# Reading a minibinder interface on a Roseofilum Bro-N domain protein

The surface covered here was a mostly helical, largely hydrophobic face of a Bro-N domain-containing protein from Roseofilum (the sequence may be one domain of it). It offered aromatic rings and a run of leucines and isoleucines, with charged groups scattered around them. The binder was a 70-residue, three-helix miniprotein. All structures and outcomes below were predicted by a model, and none was measured in an experiment.

Target: MGTPEAPEWVAADIVAVLYPTYAKTSRAKVWANVRSEWKGMHKVHTHGTTQMIVTLFEPGLYHLITRSKSPLAIPFQKWVFEEVLPSIRKSGSYSGNCLWGRRTLSLLLIKLIKILY

Starting binder: SERERKKRQARKAIETAEEIIAVLPTAGARRAHREYLNMLEELFRQGKYDEVLAGMKLFAAATSVVVAHQ

Computed backbone of the complex, before any changes:
């Protein structure tokens, strides 16, 4: 969701994964704490009604993942804190940028999204 | 049945996630996605297909971050 330059993710989907035991109202409080400049809002028309869907921009996604205590978030947290950020501090970039892999990766990601949605 | 359909959907999602891991650009990205996928595969063995499909949405979100880092 969103554009390649400004990707967006449905906040409810991410929070449901990270906070599976929370009631729906408690889950809404989780993404409500994300800074407003890191969220988007979209109107969706279904069954003759308008529903507002909250999305996360890239910083909002990182914020939710990094502050979560869910075991499911831990592999990505460790990756970011133990590898990505230290690499940027030490050398100015996170190495491993390969354009060949990115095209294939994008196509596979689209395939996965189609399976899920 | 719906359960059988979700099992097939979850299996296809796992197979696609394996393909994604194989082409992730760094060892750290591959390890993080692999460790996460291992947890989803355990849920699949337990027959918890809804949980696998939900968890795969976060997998895809993490992959999207790698793609957007262009």
């Amino acid at each position: 969701m969103g554009t390649p330059e400004a990707p967006e993710w449905v906040a409810a989907d991410i929070v449901a994964v990270l906070y599976p035991t929370y009631a729906k109202t408690s889950r809404a409080k989780v993404w409500a704490n994300v800074r407003s400049e890191w969220k988007g809002m979209h109107k969706v028309h279904t069954h003759g009604t308008t529903q507002m869907i909250v999305t996360l921009f890239e910083p909002g996604l990182y914020h939710l993942i990094t502050r979560s205590k869910s075991p499911l978030a831990i592999p990505f947290q460790k990756w970011v804190f133990e590898e990505v950020l230290p690499s940027i501090r030490k050398s100015g970039s996170y190495s491993g940028n390969c354009l060949w892999g990115r095209r294939t990766l994008s196509l596979l990601l689209i395939k996965l999204i189609k399976i899920l949605y | 049945s719906e359960r059988e359909r979700k099992k097939r959907q979850a299996r296809k999602a796992i197979e696609t996630a394996e393909e994604i891991i194989a082409v992730l650009p760094t060892a750290g990205a591959r390890r993080a996605h692999r460790e996460y996928l291992n947890m989803l595969e355990e849920l699949f063995r337990q027959g918890k297909y809804d949980e696998v499909l939900a968890g795969m949405k976060l997998f895809a979100a993490a992959t999207s971050v790698v793609v957007a880092h262009q």

Binder helix 1 lay along the target's T104 to I115, helix 2 covered P71 to E83, and helix 3 ran between them, reaching the target's W9 and Y62. Each candidate was built on and compared with the reference, meaning the best design up to that point.

## 1. Q9M

The binder's Q9, in helix 1, hydrogen-bonded to the backbone of target I115. With methionine there, predicted binding improved, and Q9M entered the reference.

M9 only grazed I115, and binder K12 lost its packing on that residue, while distant binder S64 gained a hydrogen bond to target W9. A nonpolar side chain may suit this greasy neighborhood, but so little contact hardly explains the gain.

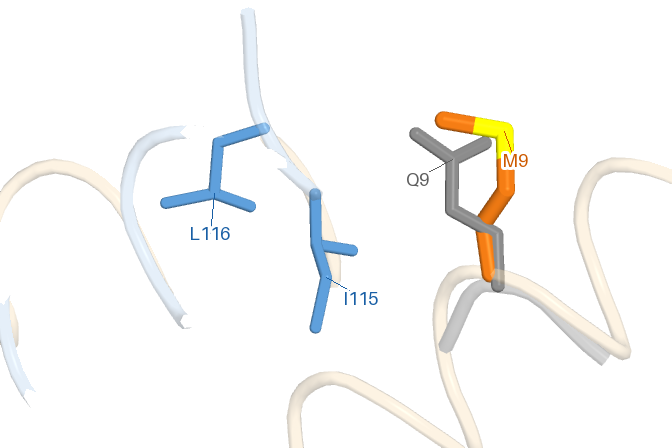
Q9M beside target I115 and L116, with the old side chain in gray, the new one in orange and target residues in blue. Here and below, any dashes link polar atoms that lie close in one sampled model; the text goes by what most predictions agree on, which may be fewer bonds.

## 2. E19Q

E19, also in binder helix 1, rested on target L108 and formed a salt bridge with target K111. Removing its charge left predicted binding about unchanged, so the reference kept E19.

Q19 held on to L108 without the salt bridge. Exposed ion pairs often contribute little because water competes for both partners, which may have applied here.

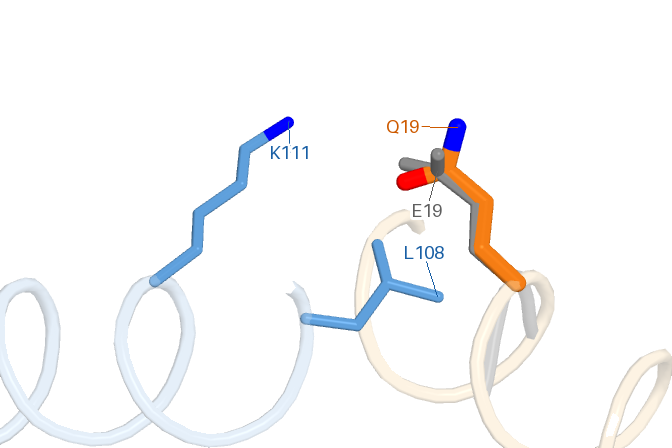
E19Q with target L108 and K111.

## 3. L24I

The binder's L24 sat in the loop after helix 1, against target L105. The isoleucine candidate was less likely to bind, by the model, and was dropped.

I24 scarcely reached L105. Binder T26 also lost its hydrogen bond to target Y94, and binder H33 came off target W79. Isoleucine branches closer to the backbone than leucine, and that difference in shape may have unsettled the loop.

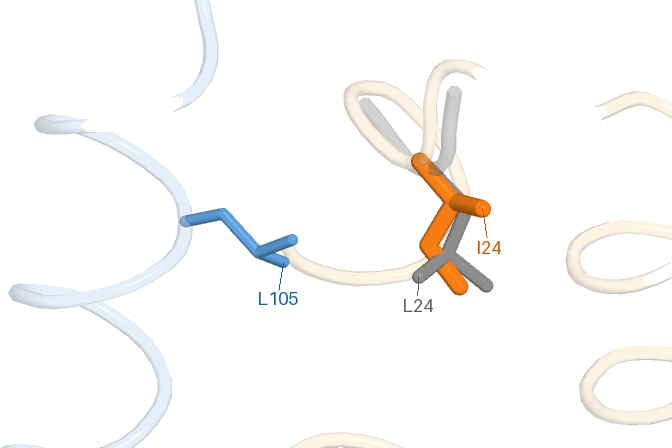
L24I next to target L105.

## 4. A32V

In binder helix 2, A32 lay against the target's aromatic F76 and W79. Valine was computed to be unfavorable, and alanine stayed.

V32 retained only W79, and neighboring binder H33 lost both rings. New hydrogen bonds from binder A29 and Y36 did not make up for this. The helix probably sat too close to the target to accept a larger side chain without shifting.

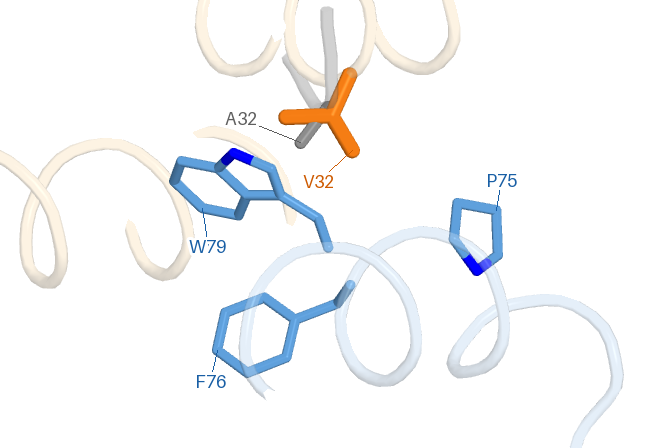
A32V with target P75, F76 and W79.

## 5. K12E

K12, in binder helix 1, was now making only marginal contact with target I115. Reversing the charge made no appreciable difference to predicted affinity, and the reference stood.

E12 did settle against I115. Both side chains have a nonpolar stem and can leave their charged tip in water, so the sign of the charge may have mattered little.

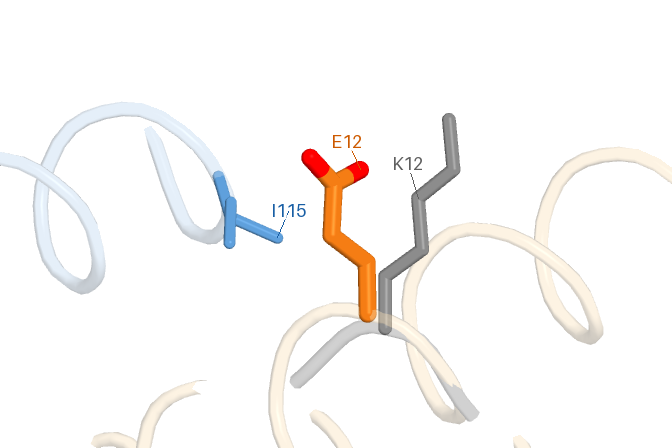
K12E beside target I115.

## 6. A32D

This candidate put aspartate in place of binder A32, the residue lying on target F76 and W79. Predicted affinity decreased, and the mutation was discarded.

Like valine, D32 kept W79 but lost F76, as did binder H33. The salt bridge from binder R31 to target E83 also broke, although binder T26 and A29 found hydrogen bonds to E83. Crowding would explain both substitutions, with aspartate perhaps paying extra for bringing a charge against aromatic rings.

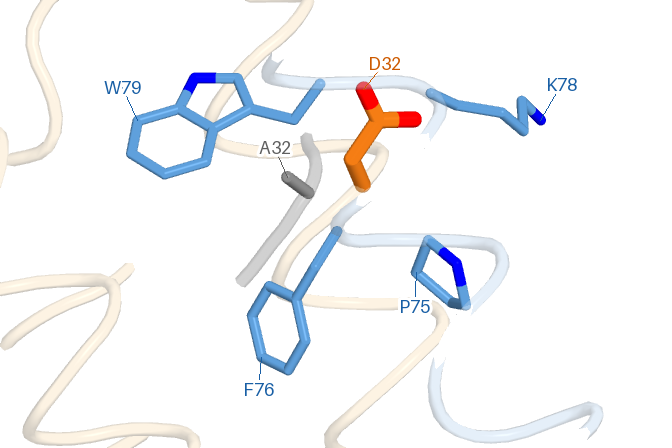
A32D among target P75, F76, K78 and W79.

## 7. V67A

The binder's V67, late in helix 3, contacted target L105. After it was trimmed to alanine, the design was about as likely to bind, by the model, so valine remained.

A67 still reached L105, and binder P25 gained a backbone hydrogen bond with target N97. A single methyl group was apparently enough here.

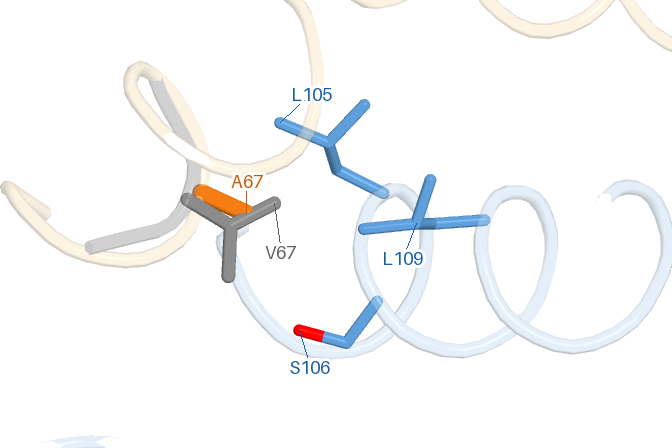
V67A with target L105, S106 and L109.

## 8. A54F

A54 in binder helix 3 was only just within reach of target V17. Phenylalanine reduced predicted binding and was not kept.

Despite its size, F54 made no better contact with V17, although binder L58 picked up target L18. The contacts leave the decrease unexplained; the ring may simply have had no pocket to enter.

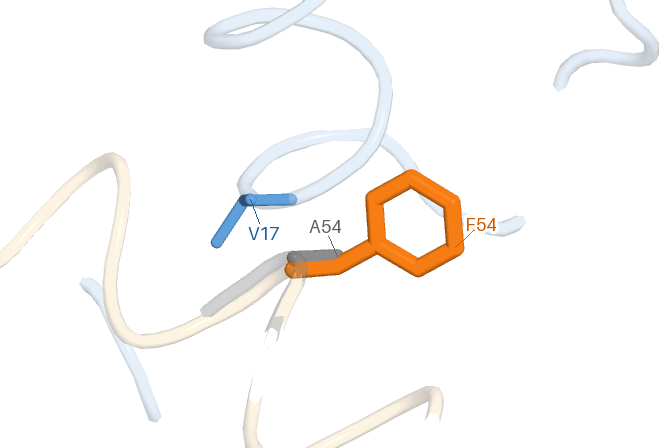
A54F near target V17.

## 9. L53V

The adjacent binder residue, L53, brushed target L116. Changing it to valine was computed to be unfavorable, leaving the reference as it was.

V53 was equally remote from L116, and the differences appeared elsewhere. Binder K12 and V66 gained packing, but binder S64 and V65 lost their hydrogen bond and packing, respectively, with target W9, and the bridge from binder R31 to target E83 disappeared. Any effect of this mutation was probably indirect.

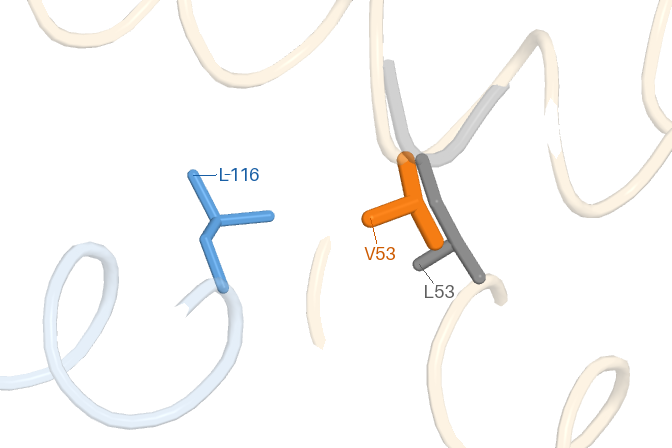
L53V near target L116.

## 10. H69E

At the end of binder helix 3, H69 leaned on target E58 and hydrogen-bonded to it. With glutamate in its place, predicted affinity fell, so histidine was retained.

E69 turned to target Y94, packing on it and hydrogen-bonding to its backbone. Binder S64 and V65 lost their interactions with target W9. Repulsion between the new carboxylate and E58 plausibly displaced this end of the helix.

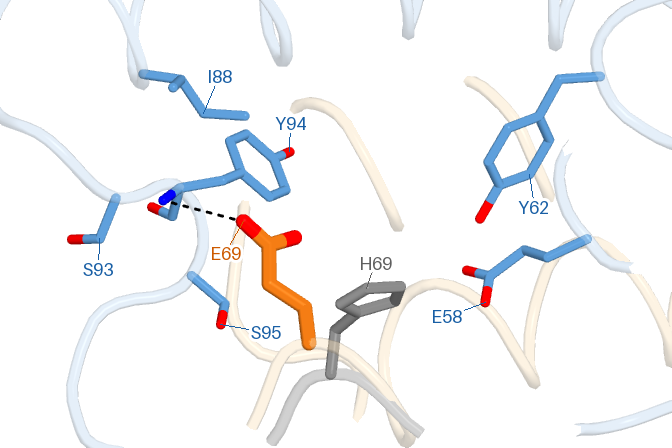
H69E with nearby target residues, including E58, Y62 and Y94.

## 11. G28W

G28, at the start of binder helix 2, had only glancing contact with target W79, E83 and Y94. Tryptophan made the design less likely to bind, by the model, and was rejected.

W28 lay on target E82 and E83 and hydrogen-bonded to the latter. However, binder T26 lost its hydrogen bond to target Y94, R31 its salt bridge to E83, and H33 its packing on F76. The big ring seems to have gained acidic neighbors at the expense of better interactions.

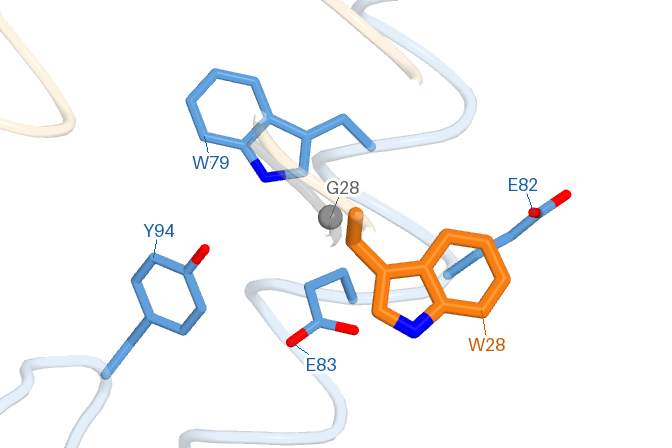
G28W with target W79, E82, E83 and Y94.

## 12. P25M

The binder's P25, in the loop between helices 1 and 2, lightly touched target G96. Predicted binding was sharply reduced by methionine, and proline stayed.

M25 packed on target N97 and made a backbone hydrogen bond to it. Despite that and other new contacts, binder V23 left target L105, and binder S64 and V65 lost their hold on target W9. Proline restricts the backbone, so its main job may have been to fix the loop's shape and position the helices.

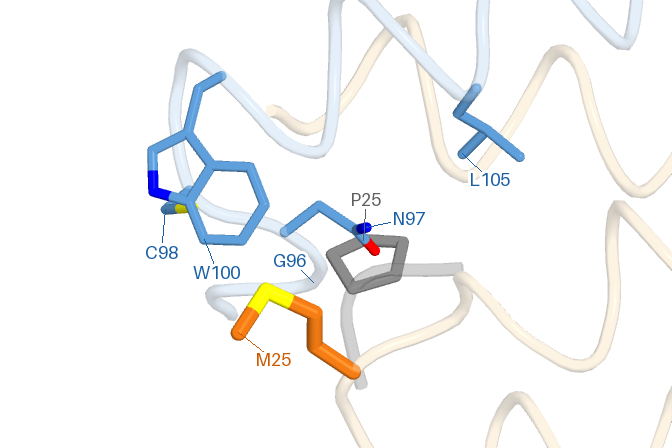
P25M with nearby target residues, including G96, N97 and L105.

## 13. A62F

Binder A62, midway along helix 3, contacted only target F76. Phenylalanine increased predicted affinity, and the reference became Q9M+A62F.

F62 nestled among the target's L61, Y62, I65, F76 and W79. Binder L58 also gained target I14, although binder H33 lost W79 and binder S64 lost its hydrogen bond to target W9. Alanine had apparently left a hydrophobic pocket unfilled, and an aromatic ring suited its aromatic and aliphatic walls.

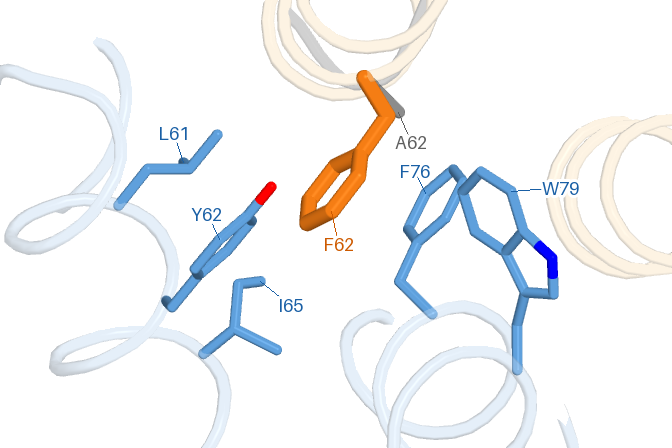
A62F among target L61, Y62, I65, F76 and W79.

## 14. K12E

The charge reversal was repeated on the new reference, where binder K12 still only skimmed target I115. Predicted binding was essentially unchanged, and lysine was kept.

E12 again packed on I115. Seeing this in both backgrounds strengthened the inference that the position tolerates either charge.

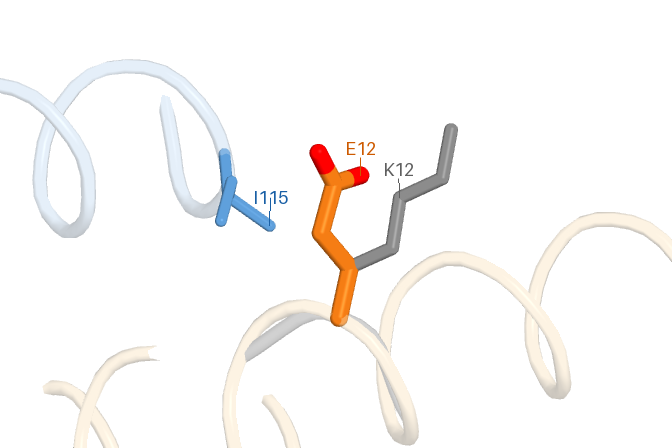
K12E and target I115 in the Q9M+A62F background.

## 15. E19A

Binder E19 still had its contact with target L108 and its salt bridge to target K111. Alanine was computed to be roughly neutral and was not carried forward.

A19 maintained the L108 contact. Since neither glutamine nor alanine carried a clear penalty, the salt bridge appeared dispensable.

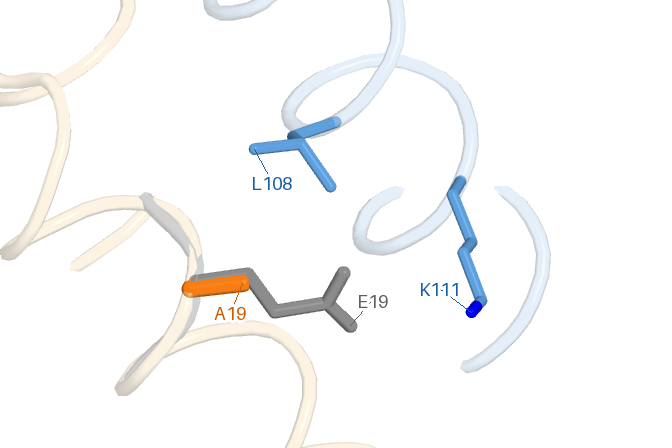
E19A with target L108 and K111.

## 16. S64Q

In binder helix 3, S64 lay against target P7 and W9 but no longer hydrogen-bonded to the tryptophan. Glutamine was computed to be favorable, making Q9M+A62F+S64Q the reference.

Q64 hydrogen-bonded to target W9 and packed on both W9 and L109. Binder V67 also gained L109 and binder P25 gained target G96, while binder A61 lost target L61. Glutamine's length probably let it span the gap, with its methylenes covering nonpolar surface and its amide supplying the hydrogen bond.

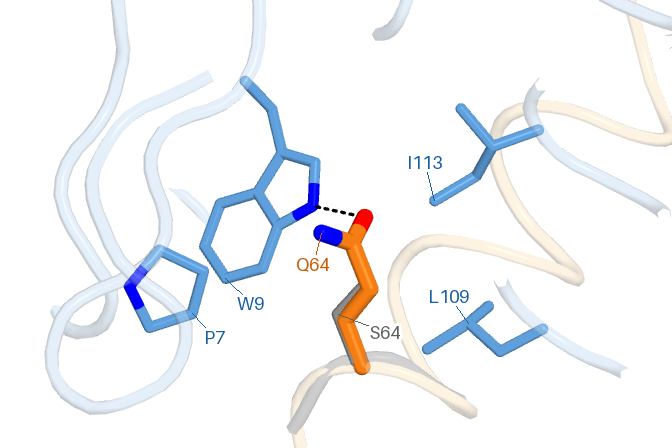
S64Q with target P7, W9, L109 and I113.

## 17. V23I

V23, at the end of binder helix 1, sat on target T104 and L105. Predicted affinity held about level with isoleucine, and the reference did not change.

I23 kept both contacts and added target L108, while binder Q64 reached target P7. Binder E19 and I20 already covered L108, so there may have been little left to bury.

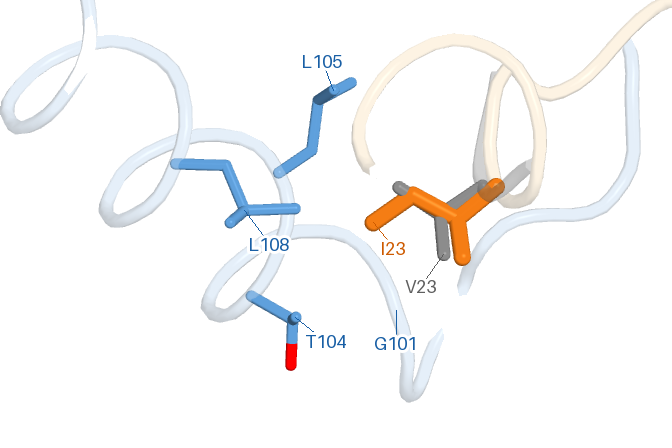
V23I with target G101, T104, L105 and L108.

## 18. A13F

The binder's A13, in helix 1, was at the fringe of target L112, I115 and L116. Predicted binding was reduced with phenylalanine, which was not adopted.

F13 packed on all of these, but binder M56 lost L112 and L116. The ring seems to have competed for surface that helix 3 already covered, whereas binder F62 had probably found vacant space.

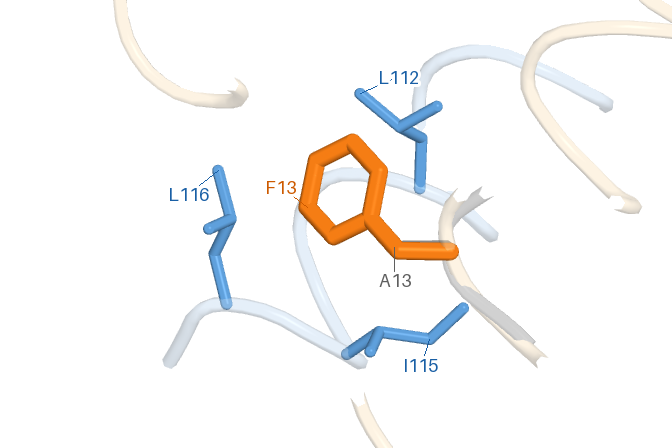
A13F with target L112, I115 and L116.

## 19. L53P

Binder L53 still had only a slight contact with target L116. Proline left predicted binding about the same, and leucine remained.

P53 stayed at the margin of L116. Binder M9, L58 and Q64 gained packing, while binder V67 lost target L109. Proline usually disrupts helices, and the contacts do not explain why it was tolerated when valine, on an earlier reference, was not.

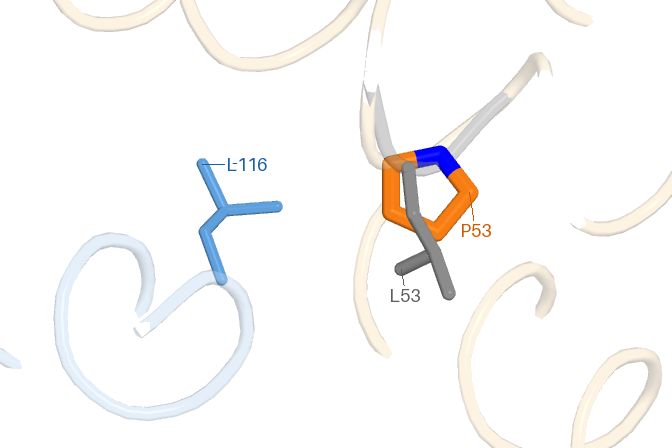
L53P near target L116.

## What the predictions favor on this target

The best design overall was Q9M+A62F+S64Q. It was far more likely to bind than the starting design, by the model, and its interface was predicted with confidence.

Final binder: SERERKKRMARKAIETAEEIIAVLPTAGARRAHREYLNMLEELFRQGKYDEVLAGMKLFAAFTQVVVAHQ

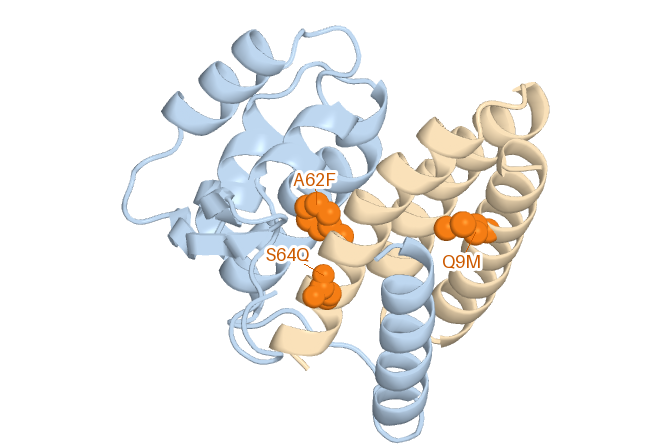
The whole final complex, with the target in pale blue, the binder in pale orange and side chains that differ from the start as orange spheres.

The predictions favored a helix 3 with an aromatic ring at binder position 62, in the pocket formed by target L61, Y62, I65, F76 and W79. They also favored a long, polar glutamine at 64, reaching target W9 and L109, and histidine over an acid at 69, opposite target E58. Binder I20, M56, L58, F59, Y36 and M39 supplied much of the surrounding hydrophobic packing, although none was mutated to test its contribution.

Elsewhere on the binder, the model preferred alanine at 32 against the target's aromatic rings, glycine at 28, and leucine and proline at loop positions 24 and 25. Methionine was favored over glutamine at 9, for unclear reasons. Positions 12, 19, 23 and 67 tolerated the substitutions tried.

The changes to avoid, by these predictions, were large rings at 13, 28 and 54, valine or aspartate at 32, valine at 53, and loss of the loop proline. Extra bulk was favored where the target appeared to have an unfilled space, and tended to be unfavorable where it displaced contacts the binder already made.